The target is a T9SS type A sorting domain-containing protein from a Flavobacteriales bacterium, possibly a single domain of it: MQSGVYIYPNPIKENVTIRINNFNGNIQTEVYDLIGHRLQSTNETTFSLQDYAIEIYILKVAYGDKLQEVKVIKQ

The starting binder is a nanobody (VHH): QVQLVETGGGLVQPGGSLKLSCAASGSVSSIDLMGWYRQAPGKQRELVATMDGDRPYLSEDSVKGRFTISRDNAKNTVYLQMNSLKPEDTAVYYCNAIIFDGGVERYWGQGTQVTVSS

The two are predicted to dock like this:
């Protein structure tokens, strides 16, 4: 079973939303470029990538004692 | 572990073409993204193009219509065909591979110099 972390829309035009099945706690998300630079950190479940270049990014999602890294596409 | 070896750089006149190759060895079946970045003197390393499986992604305007990325899965090699080269394309071109396996592993080649000058 996948970890239950869902990120949408993907590709992302402006805002991205994180949903985690069977989890009620706080979510912390960091956004990285492919080189490894951290571009933002947020505890919001919906946040903006509006000013981001069209590229592939990595979202590092921390929830509970778990951590998942997910590829996302900005359009 | 993944090792990346770039070839194909060199000196070329404006308007010319080069084809870069990056061969991967080691744990190559795990590679999720494989592509090219470049770094000009005094500038930050920037994405040129990457392959997500068989799907190419290219940086925007500076390379649009001039560069093509392709992949030969049997050889674990990605190619960057660079046409209509301009002096501003002068940079060290680095191969990059990314593996998503519980975390993110990033691998870089040593780079190959591309110089566009008359």
């Amino acid at each position: 079973m996948q970890s239950g972390v869902y990120i949408y829309p993907n590709p992302i035009k402006e805002n991205v939303t994180i949903r985690i099945n069977n989890f009620n706690g706080n979510i912390q998300t960091e956004v990285y470029d492919l080189i490894g630079h951290r571009l933002q950190s947020t505890n919001e479940t919906t946040f903006s990538l509006q000013d981001y270049a069209i590229e592939i990014y990595i979202l590092k999602v921390a929830y509970g004692d778990k951590l998942q890294e997910v590829k996302v596409i900005k359009q | 572990q993944v090792q990346l070896v770039e070839t194909g750089g060199g000196l070329v006149q404006p308007g010319g073409s080069l084809k870069l190759s990056c061969a991967a060895s080691g744990s190559v079946s795990s590679i999720d993204l494989m592509g090219w970045y470049r770094q000009a003197p005094g500038k930050q390393r920037e994405l040129v193009a990457t392959m997500d499986g068989d799907r190419p992604y290219l940086s925007e305007d500076s390379v649009k219509g001039r560069f093509t990325i392709s992949r030969d899965n049997a050889k674990n090699t990605v190619y960057l065909q660079m046409n209509s080269l301009k002096p501003e394309d002068t940079a060290v071109y680095y191969c990059n591979a990314i593996i998503f396996d519980g975390g993110v592993e990033r691998y870089w080649g040593q780079g190959t110099q591309v110089t566009v000058s008359s």

The site is a largely hydrophobic patch, formed by the target's strand residues Ile56, Ile58 and Ile73 and loop residue Leu34, with charges at Glu55, Glu69 and Lys71. The nanobody covers it with Leu33 in CDR1, Tyr57 in CDR2, and Ile98, Phe100, Val104 and Arg106 in CDR3, helped by several framework residues. Numbering is sequential along each chain and follows no antibody scheme.

Every binding outcome here is calculated from a predicted structure, and nothing is measured. Each variant makes one change to the parent sequence, the best design up to that point.

## Variant 1: Glu104

Glutamate in place of Val104 is predicted to destabilize the complex. In the parent, this CDR3 valine lies against the target's Ile58 and Glu69, and its backbone hydrogen-bonds to Glu69. The variant has no reliable modelled pose, but an acid plausibly fits poorly beside a hydrocarbon side chain and another acid. Valine stays.

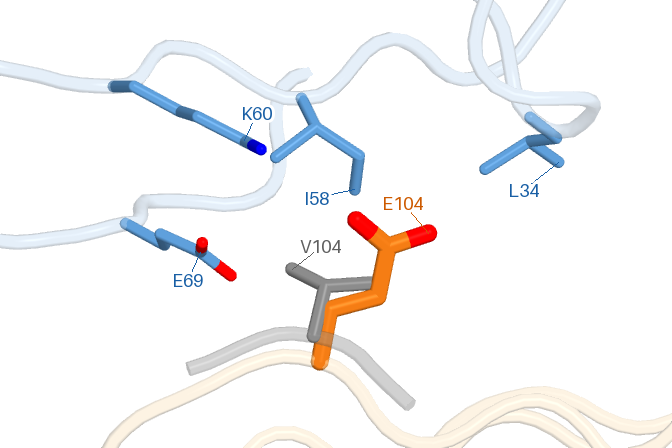
Binder Val104 (gray) and its replacement, glutamate (orange), with target Leu34, Ile58, Lys60 and Glu69 (blue). Here and below, any dashes link polar atoms that lie close in one sampled model; the text follows the consensus of the predictions, so the two can differ.

## Variant 2: Phe33

With phenylalanine in place of Leu33, predicted affinity increases. The leucine touches target Leu34, Ile56 and Lys71; the ring keeps the last two and trades Leu34 for Ile73, perhaps covering the strands more effectively.

The pose also shifts. Binder Tyr37 moves from target Leu34 and Ile35 to Glu55, while binder Leu47 and Tyr57 pick up target Ile54 and Pro11, respectively. Binder Asp52 loses its salt bridge to target Lys71. The gain may belong to this whole rearrangement. Phe33 joins the parent sequence.

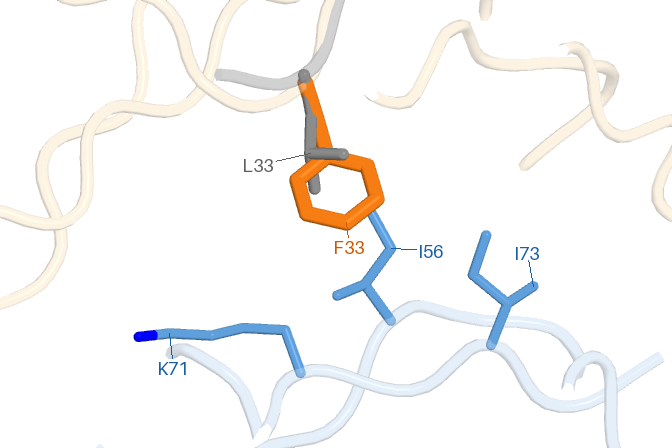
Phenylalanine in place of Leu33 near target Ile56, Lys71 and Ile73, with the old binder superimposed on the new pose.

## Variant 3: Tyr100

Tyrosine in place of Phe100 makes predicted binding much weaker. The parent's CDR3 ring sits among target Leu34, Ile58 and Lys71, and the variant cannot be placed with confidence. An added hydroxyl may be costly to bury in such nonpolar surroundings. The change is dropped.

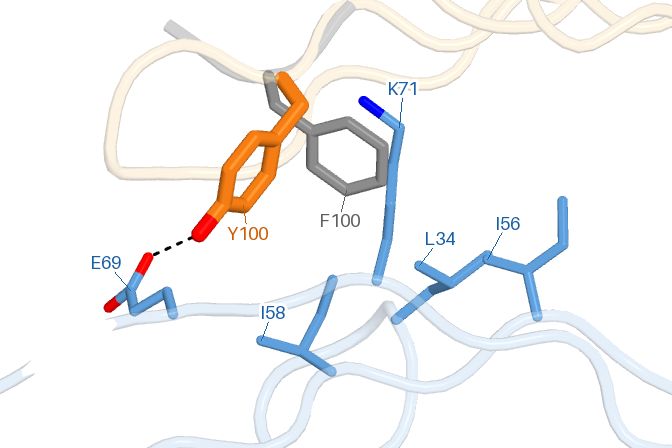
Tyrosine in place of Phe100, with target Leu34, Ile58, Glu69 and Lys71.

## Variant 4: Ile104

Isoleucine in place of Val104 leaves predicted affinity about the same. In the current pose, valine contacts only target Leu34, whereas isoleucine also reaches Ile58. There seems to be room for one more carbon but no reward for it, so the parent keeps valine.

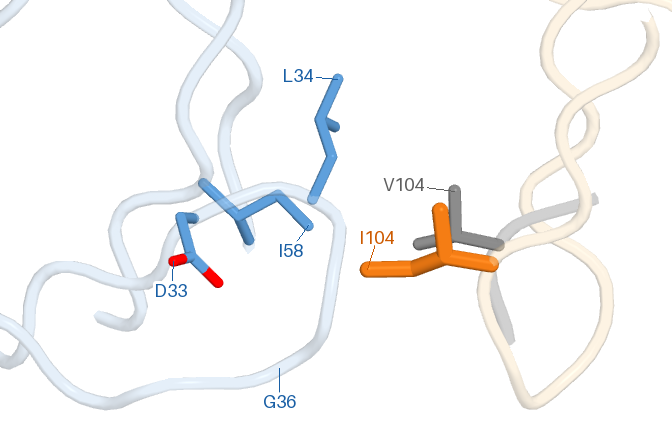
Isoleucine in place of Val104, beside target Leu34 and Ile58.

## Variant 5: Ile57

Predicted affinity decreases sharply with isoleucine in place of Tyr57. This CDR2 tyrosine spans target Pro11 and Ile73, and isoleucine holds only Ile73. A new hydrogen bond from binder Arg55 to the backbone of target Asn10 does not compensate. Aromatic rings stack well on proline, which may be what is lost. Tyrosine is retained.

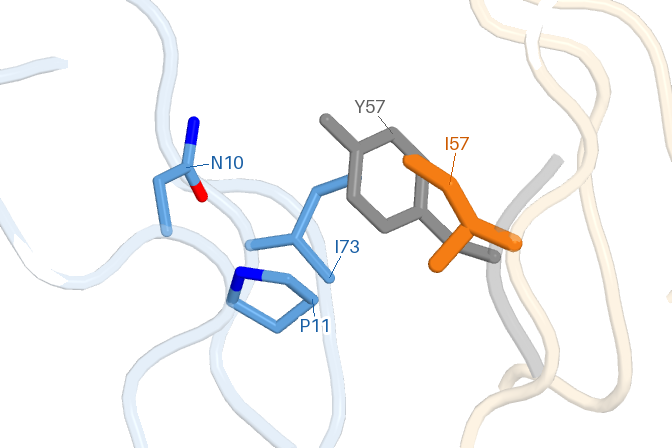
Isoleucine in place of Tyr57, with target Asn10, Pro11 and Ile73.

## Variant 6: Leu100

Leucine in place of Phe100 is predicted to destabilize the complex severely. No dependable pose shows what becomes of the ring's contacts with target Leu34, Ile58 and Lys71. Since leucine is also nonpolar, hydrophobicity alone appears insufficient here. The parent is unchanged.

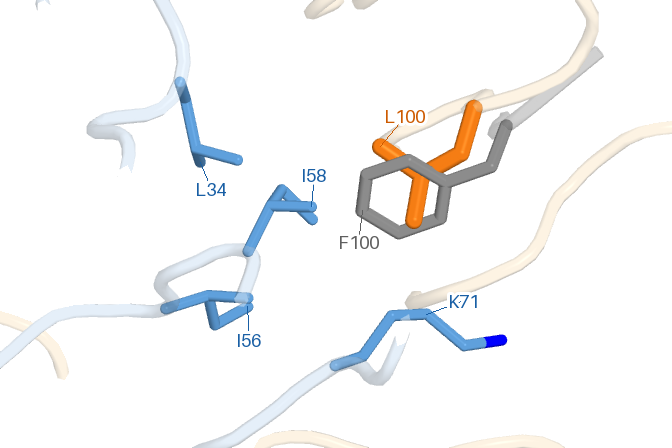
Leucine in place of Phe100, among target Leu34, Ile56, Ile58 and Lys71.

## Variant 7: Phe104

Predicted binding is far weaker with phenylalanine in place of Val104. Valine rests on target Leu34, but the variant's placement is uncertain. Given that isoleucine is tolerated, a rigid ring may simply be too bulky for this spot. Valine remains.

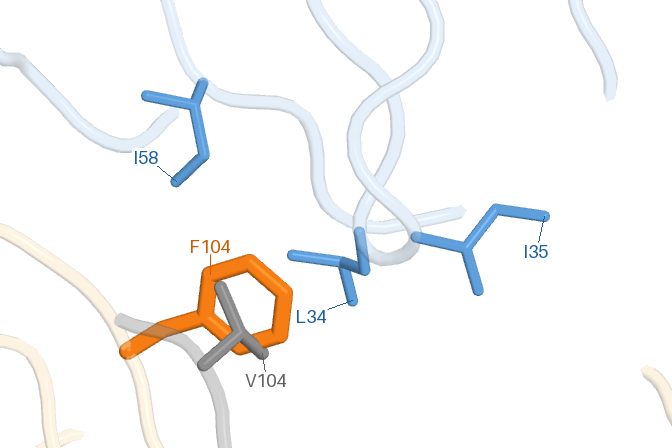
Phenylalanine in place of Val104, with target Leu34, Ile35 and Ile58.

## Variant 8: Gln106

Glutamine in place of Arg106 is predicted to stabilize the complex. The CDR3 arginine leans on target Leu34, which glutamine only grazes. Elsewhere, binder Lys64 gains a hydrogen bond to target Gln75, while binder Phe33 and Leu47 lose contact with target Ile73 and Ile54, respectively. These contacts do not clearly explain the gain, though removing a large, charged group from beside a hydrophobic loop residue may help. The parent sequence now carries Phe33 and Gln106.

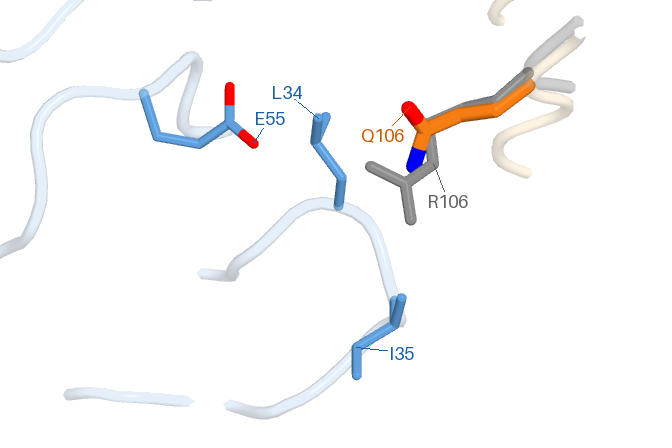
Glutamine in place of Arg106, with target Leu34, Ile35 and Glu55.

## Variant 9: Val100

With valine in place of Phe100, predicted affinity decreases. Valine keeps target Ile58 and Lys71 but meets Glu69 instead of Leu34. Binder Asp32 gains a salt bridge to target Lys71, binder Phe33 regains target Ile73, and binder Lys64 loses its hydrogen bond. The small side chain probably covers the hydrophobic patch less well, and it is not kept.

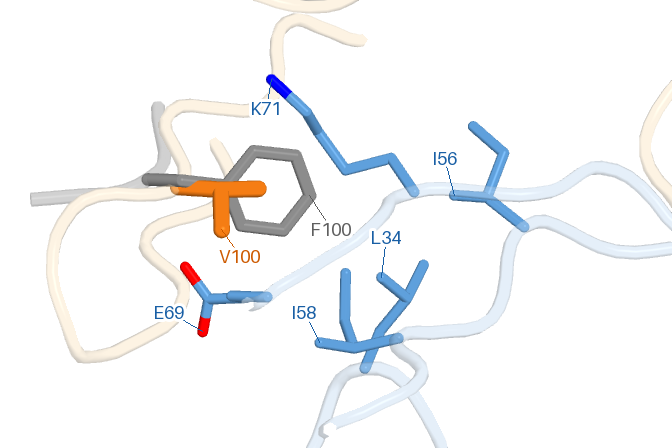
Valine in place of Phe100, near target Leu34, Ile58, Glu69 and Lys71.

## Variant 10: Phe57

Phenylalanine in place of Tyr57 makes little difference to predicted binding. The ring still covers target Pro11 and Ile73 and adds Ile54 and Gln75, although binder Lys64 no longer bonds to that glutamine. Read alongside the isoleucine variant, this suggests that the ring matters and the hydroxyl is dispensable. The parent keeps tyrosine.

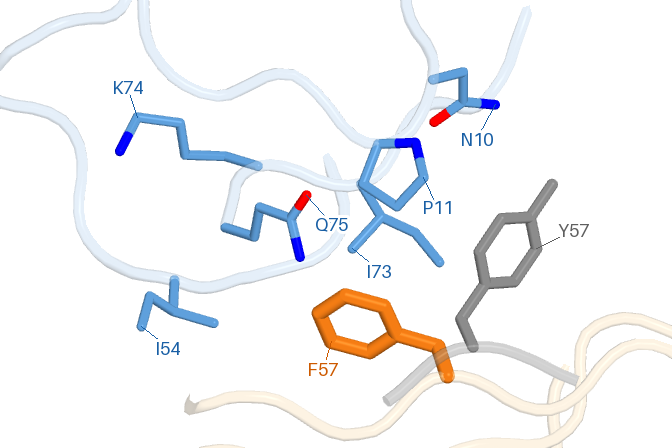
Phenylalanine in place of Tyr57, with target Pro11, Ile54, Ile73 and Gln75.

## Variant 11: Phe98

Phenylalanine in place of Ile98 greatly decreases predicted affinity. This CDR3 isoleucine only brushes target Leu34 and Ile56, and the variant yields no trustworthy pose. Light contact need not mean empty space, and a ring may crowd the interface. Isoleucine stays.

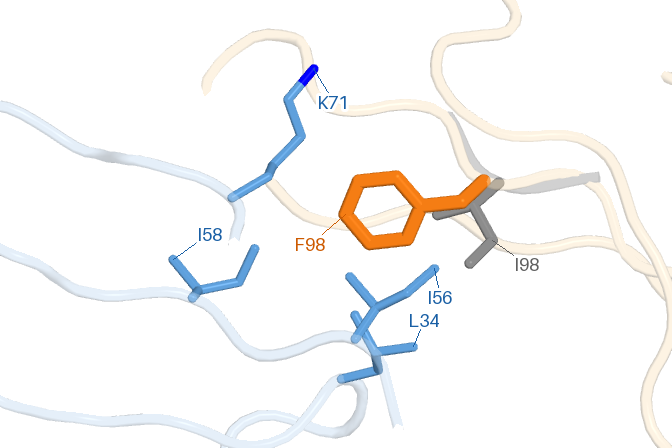
Phenylalanine in place of Ile98, with target Leu34, Ile56, Ile58 and Lys71.

## Variant 12: Arg58

Arginine in place of the binder's Leu58 gives much weaker predicted binding. This CDR2 residue hydrogen-bonds to target Gln75 through its backbone, which arginine could in principle do too. The variant cannot be positioned reliably, so the contacts leave the loss unexplained; leucine may support the local fold. The change is discarded.

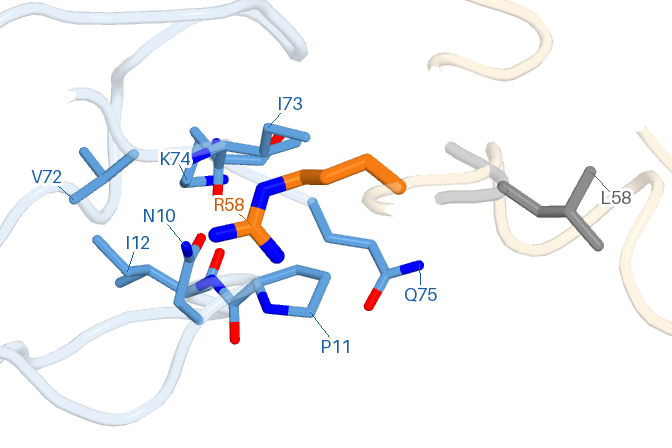
Arginine in place of Leu58, superimposed on the parent's pose, near target Pro11, Ile73, Lys74 and Gln75.

## Variant 13: Trp100

Tryptophan in place of Phe100 is predicted to destabilize the complex greatly. It touches the same target residues, Leu34, Ile58 and Lys71. Binder Phe33 and Val104 even gain target Ile73 and Ile58, respectively, and binder Arg55 hydrogen-bonds to the backbone of target Asn10. Nothing in these contacts accounts for the drop, though the larger ring may fit awkwardly. Phenylalanine is retained.

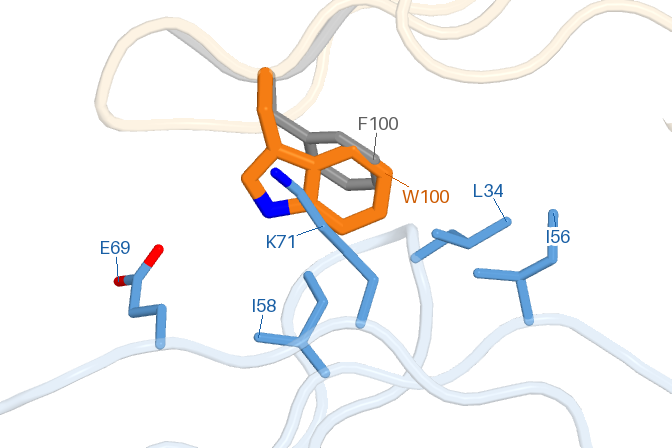
Tryptophan in place of Phe100, among target Leu34, Ile58 and Lys71.

## Variant 14: Ile59

Predicted affinity decreases steeply with isoleucine in place of Ser59. The CDR2 serine makes glancing contact with target Ile54 and Gln75, and the variant has no well-defined pose. Isoleucine branches right next to the backbone, where bulk may be hard to accommodate. The parent is unchanged.

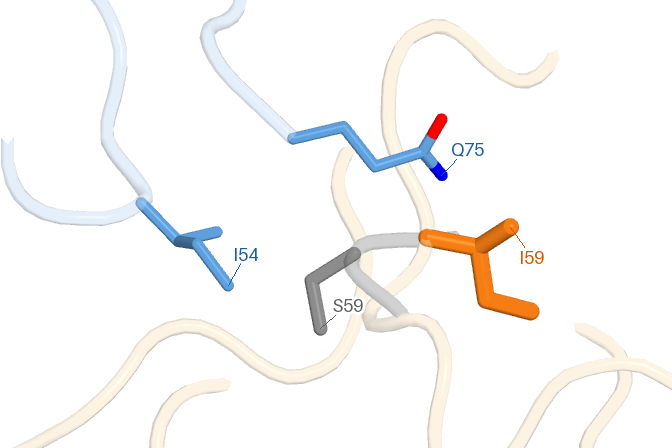
Isoleucine in place of Ser59, superimposed on the parent's pose, with target Ile54 and Gln75.

## Variant 15: Tyr100 with Gln106

Tyrosine in place of Phe100, now in the parent carrying Gln106, again makes predicted binding far weaker. This time there is a pose to inspect: tyrosine keeps target Ile58 and Lys71, hydrogen-bonds to Glu69 and leaves Leu34. Binder Asp32 gains a salt bridge to target Lys71, and binder Phe33 reaches target Ile73. The new polar contacts apparently cannot replace phenylalanine's fit, and the change is dropped.

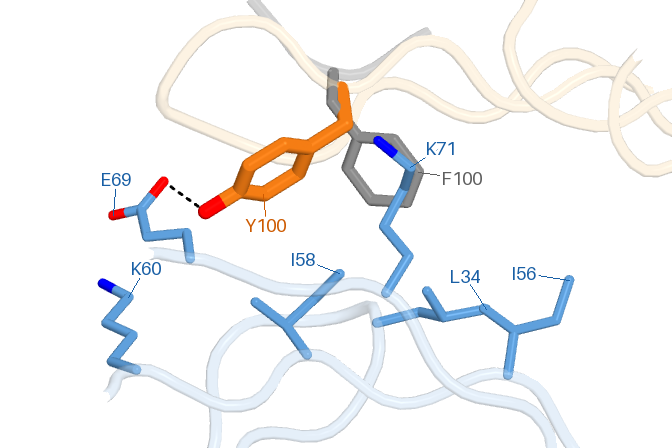
Tyrosine in place of Phe100, with target Leu34, Ile58, Lys60, Glu69 and Lys71.

## Variant 16: Tyr106

A large decrease in predicted affinity comes with tyrosine in place of Gln106. Where glutamine skims target Leu34, tyrosine presses against it and hydrogen-bonds to its backbone. Binder Phe33 gains target Ile73, while binder Lys64 loses target Gln75. Both arginine and tyrosine engage Leu34 more closely yet fare worse than glutamine, so bulk here may disturb how the binder sits. Glutamine stays.

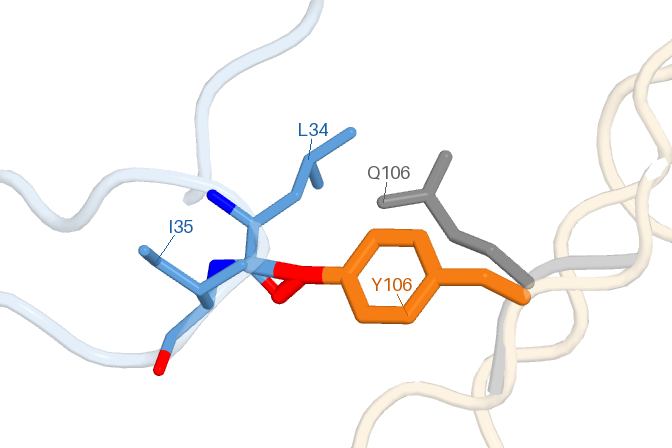
Tyrosine in place of Gln106, beside target Leu34 and Ile35.

## Variant 17: Leu100 with Gln106

In this parent too, leucine in place of Phe100 is predicted to destabilize the complex strongly. Leucine holds target Ile58 and Lys71 but misses Leu34, which may contribute to the loss. Binder Asp52 recovers its salt bridge to target Lys71 and binder Phe33 contacts target Ile73, while the hydrogen bond from binder Lys64 disappears. Phenylalanine remains.

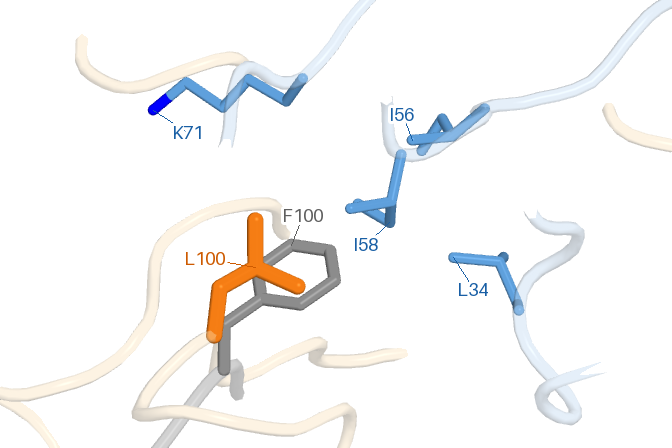
Leucine in place of Phe100, near target Leu34, Ile56, Ile58 and Lys71.

## Variant 18: Leu59

Predicted binding is stronger with leucine in place of Ser59. Serine hardly reaches target Ile54 and Gln75, whereas leucine settles against both and also against Pro11 and Ile73. Binder Phe33 regains target Ile73, while binder Glu60 and Lys64 lose target Ile54 and Gln75, respectively.

Burying this hydrophobic surface probably outweighs those losses. Isoleucine has the same size and fares very differently, which suggests that leucine's branching, one carbon farther out, is important. Leu59 enters the parent sequence.

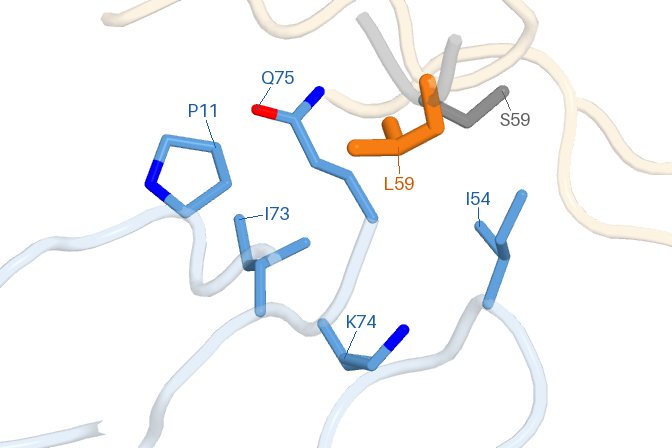
Leucine in place of Ser59, with target Pro11, Ile54, Ile73 and Gln75.

## Variant 19: Trp100 with Leu59

Tryptophan in place of Phe100 sharply decreases predicted affinity in the new parent as well. It retains target Ile58 and Lys71 but loses Leu34. Binder Ile98 now takes up target Leu34 and binder Val104 adds target Ile58, without rescuing the variant. Because tryptophan fares badly with or without its own Leu34 contact, poor shape seems the likelier cause. It is not kept.

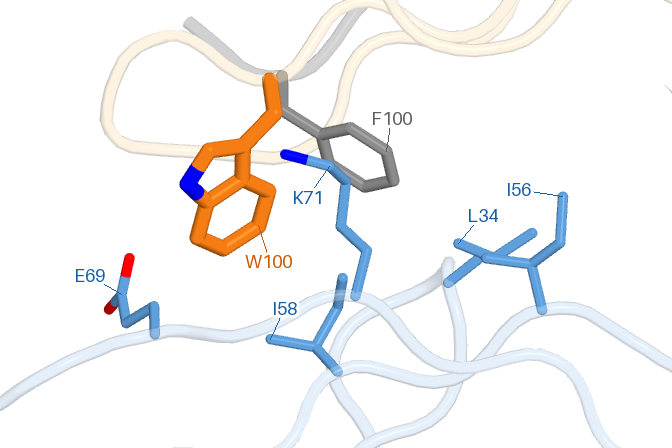
Tryptophan in place of Phe100, with target Leu34, Ile56, Ile58 and Lys71.

## The resulting design

The best design has phenylalanine in place of Leu33, leucine in place of Ser59 and glutamine in place of Arg106: QVQLVETGGGLVQPGGSLKLSCAASGSVSSIDFMGWYRQAPGKQRELVATMDGDRPYLLEDSVKGRFTISRDNAKNTVYLQMNSLKPEDTAVYYCNAIIFDGGVEQYWGQGTQVTVSS

Its predicted binding is much stronger than that of the starting nanobody, although confidence in the modelled interface is only moderate.

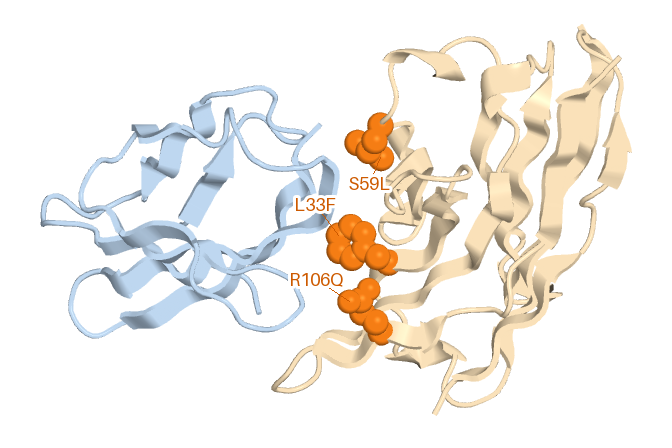
The whole final complex, with the target pale blue, the binder pale orange and the changed side chains Phe33, Leu59 and Gln106 as orange spheres.

## What the target asks of a binder

The predictions favor closely fitted nonpolar side chains on two adjoining patches. On the first, binder Phe100 covers target Leu34, Ile58 and Lys71, and is preferred to tyrosine, tryptophan, leucine and valine. On the second, an aromatic ring at binder position 57 and leucine at 59 cover target Pro11 and Ile73, with the leucine extending to Ile54 and Gln75. Binder Phe33 links the two across target Ile56, Lys71 and Ile73. From the framework, Tyr37 hydrogen-bonds to target Glu55, and Leu47 lies on target Ile54 and Glu55.

Around target Leu34, the predictions favor modest size in the binder: valine or isoleucine at 104, glutamine at 106 and isoleucine at 98. They disfavor the aromatic rings tried at those three positions, as well as glutamate at 104, arginine at 58, and isoleucine at 57 or 59. An extra hydrogen bond or salt bridge is no assurance of higher predicted affinity on this surface, where side-chain shape appears to count for more.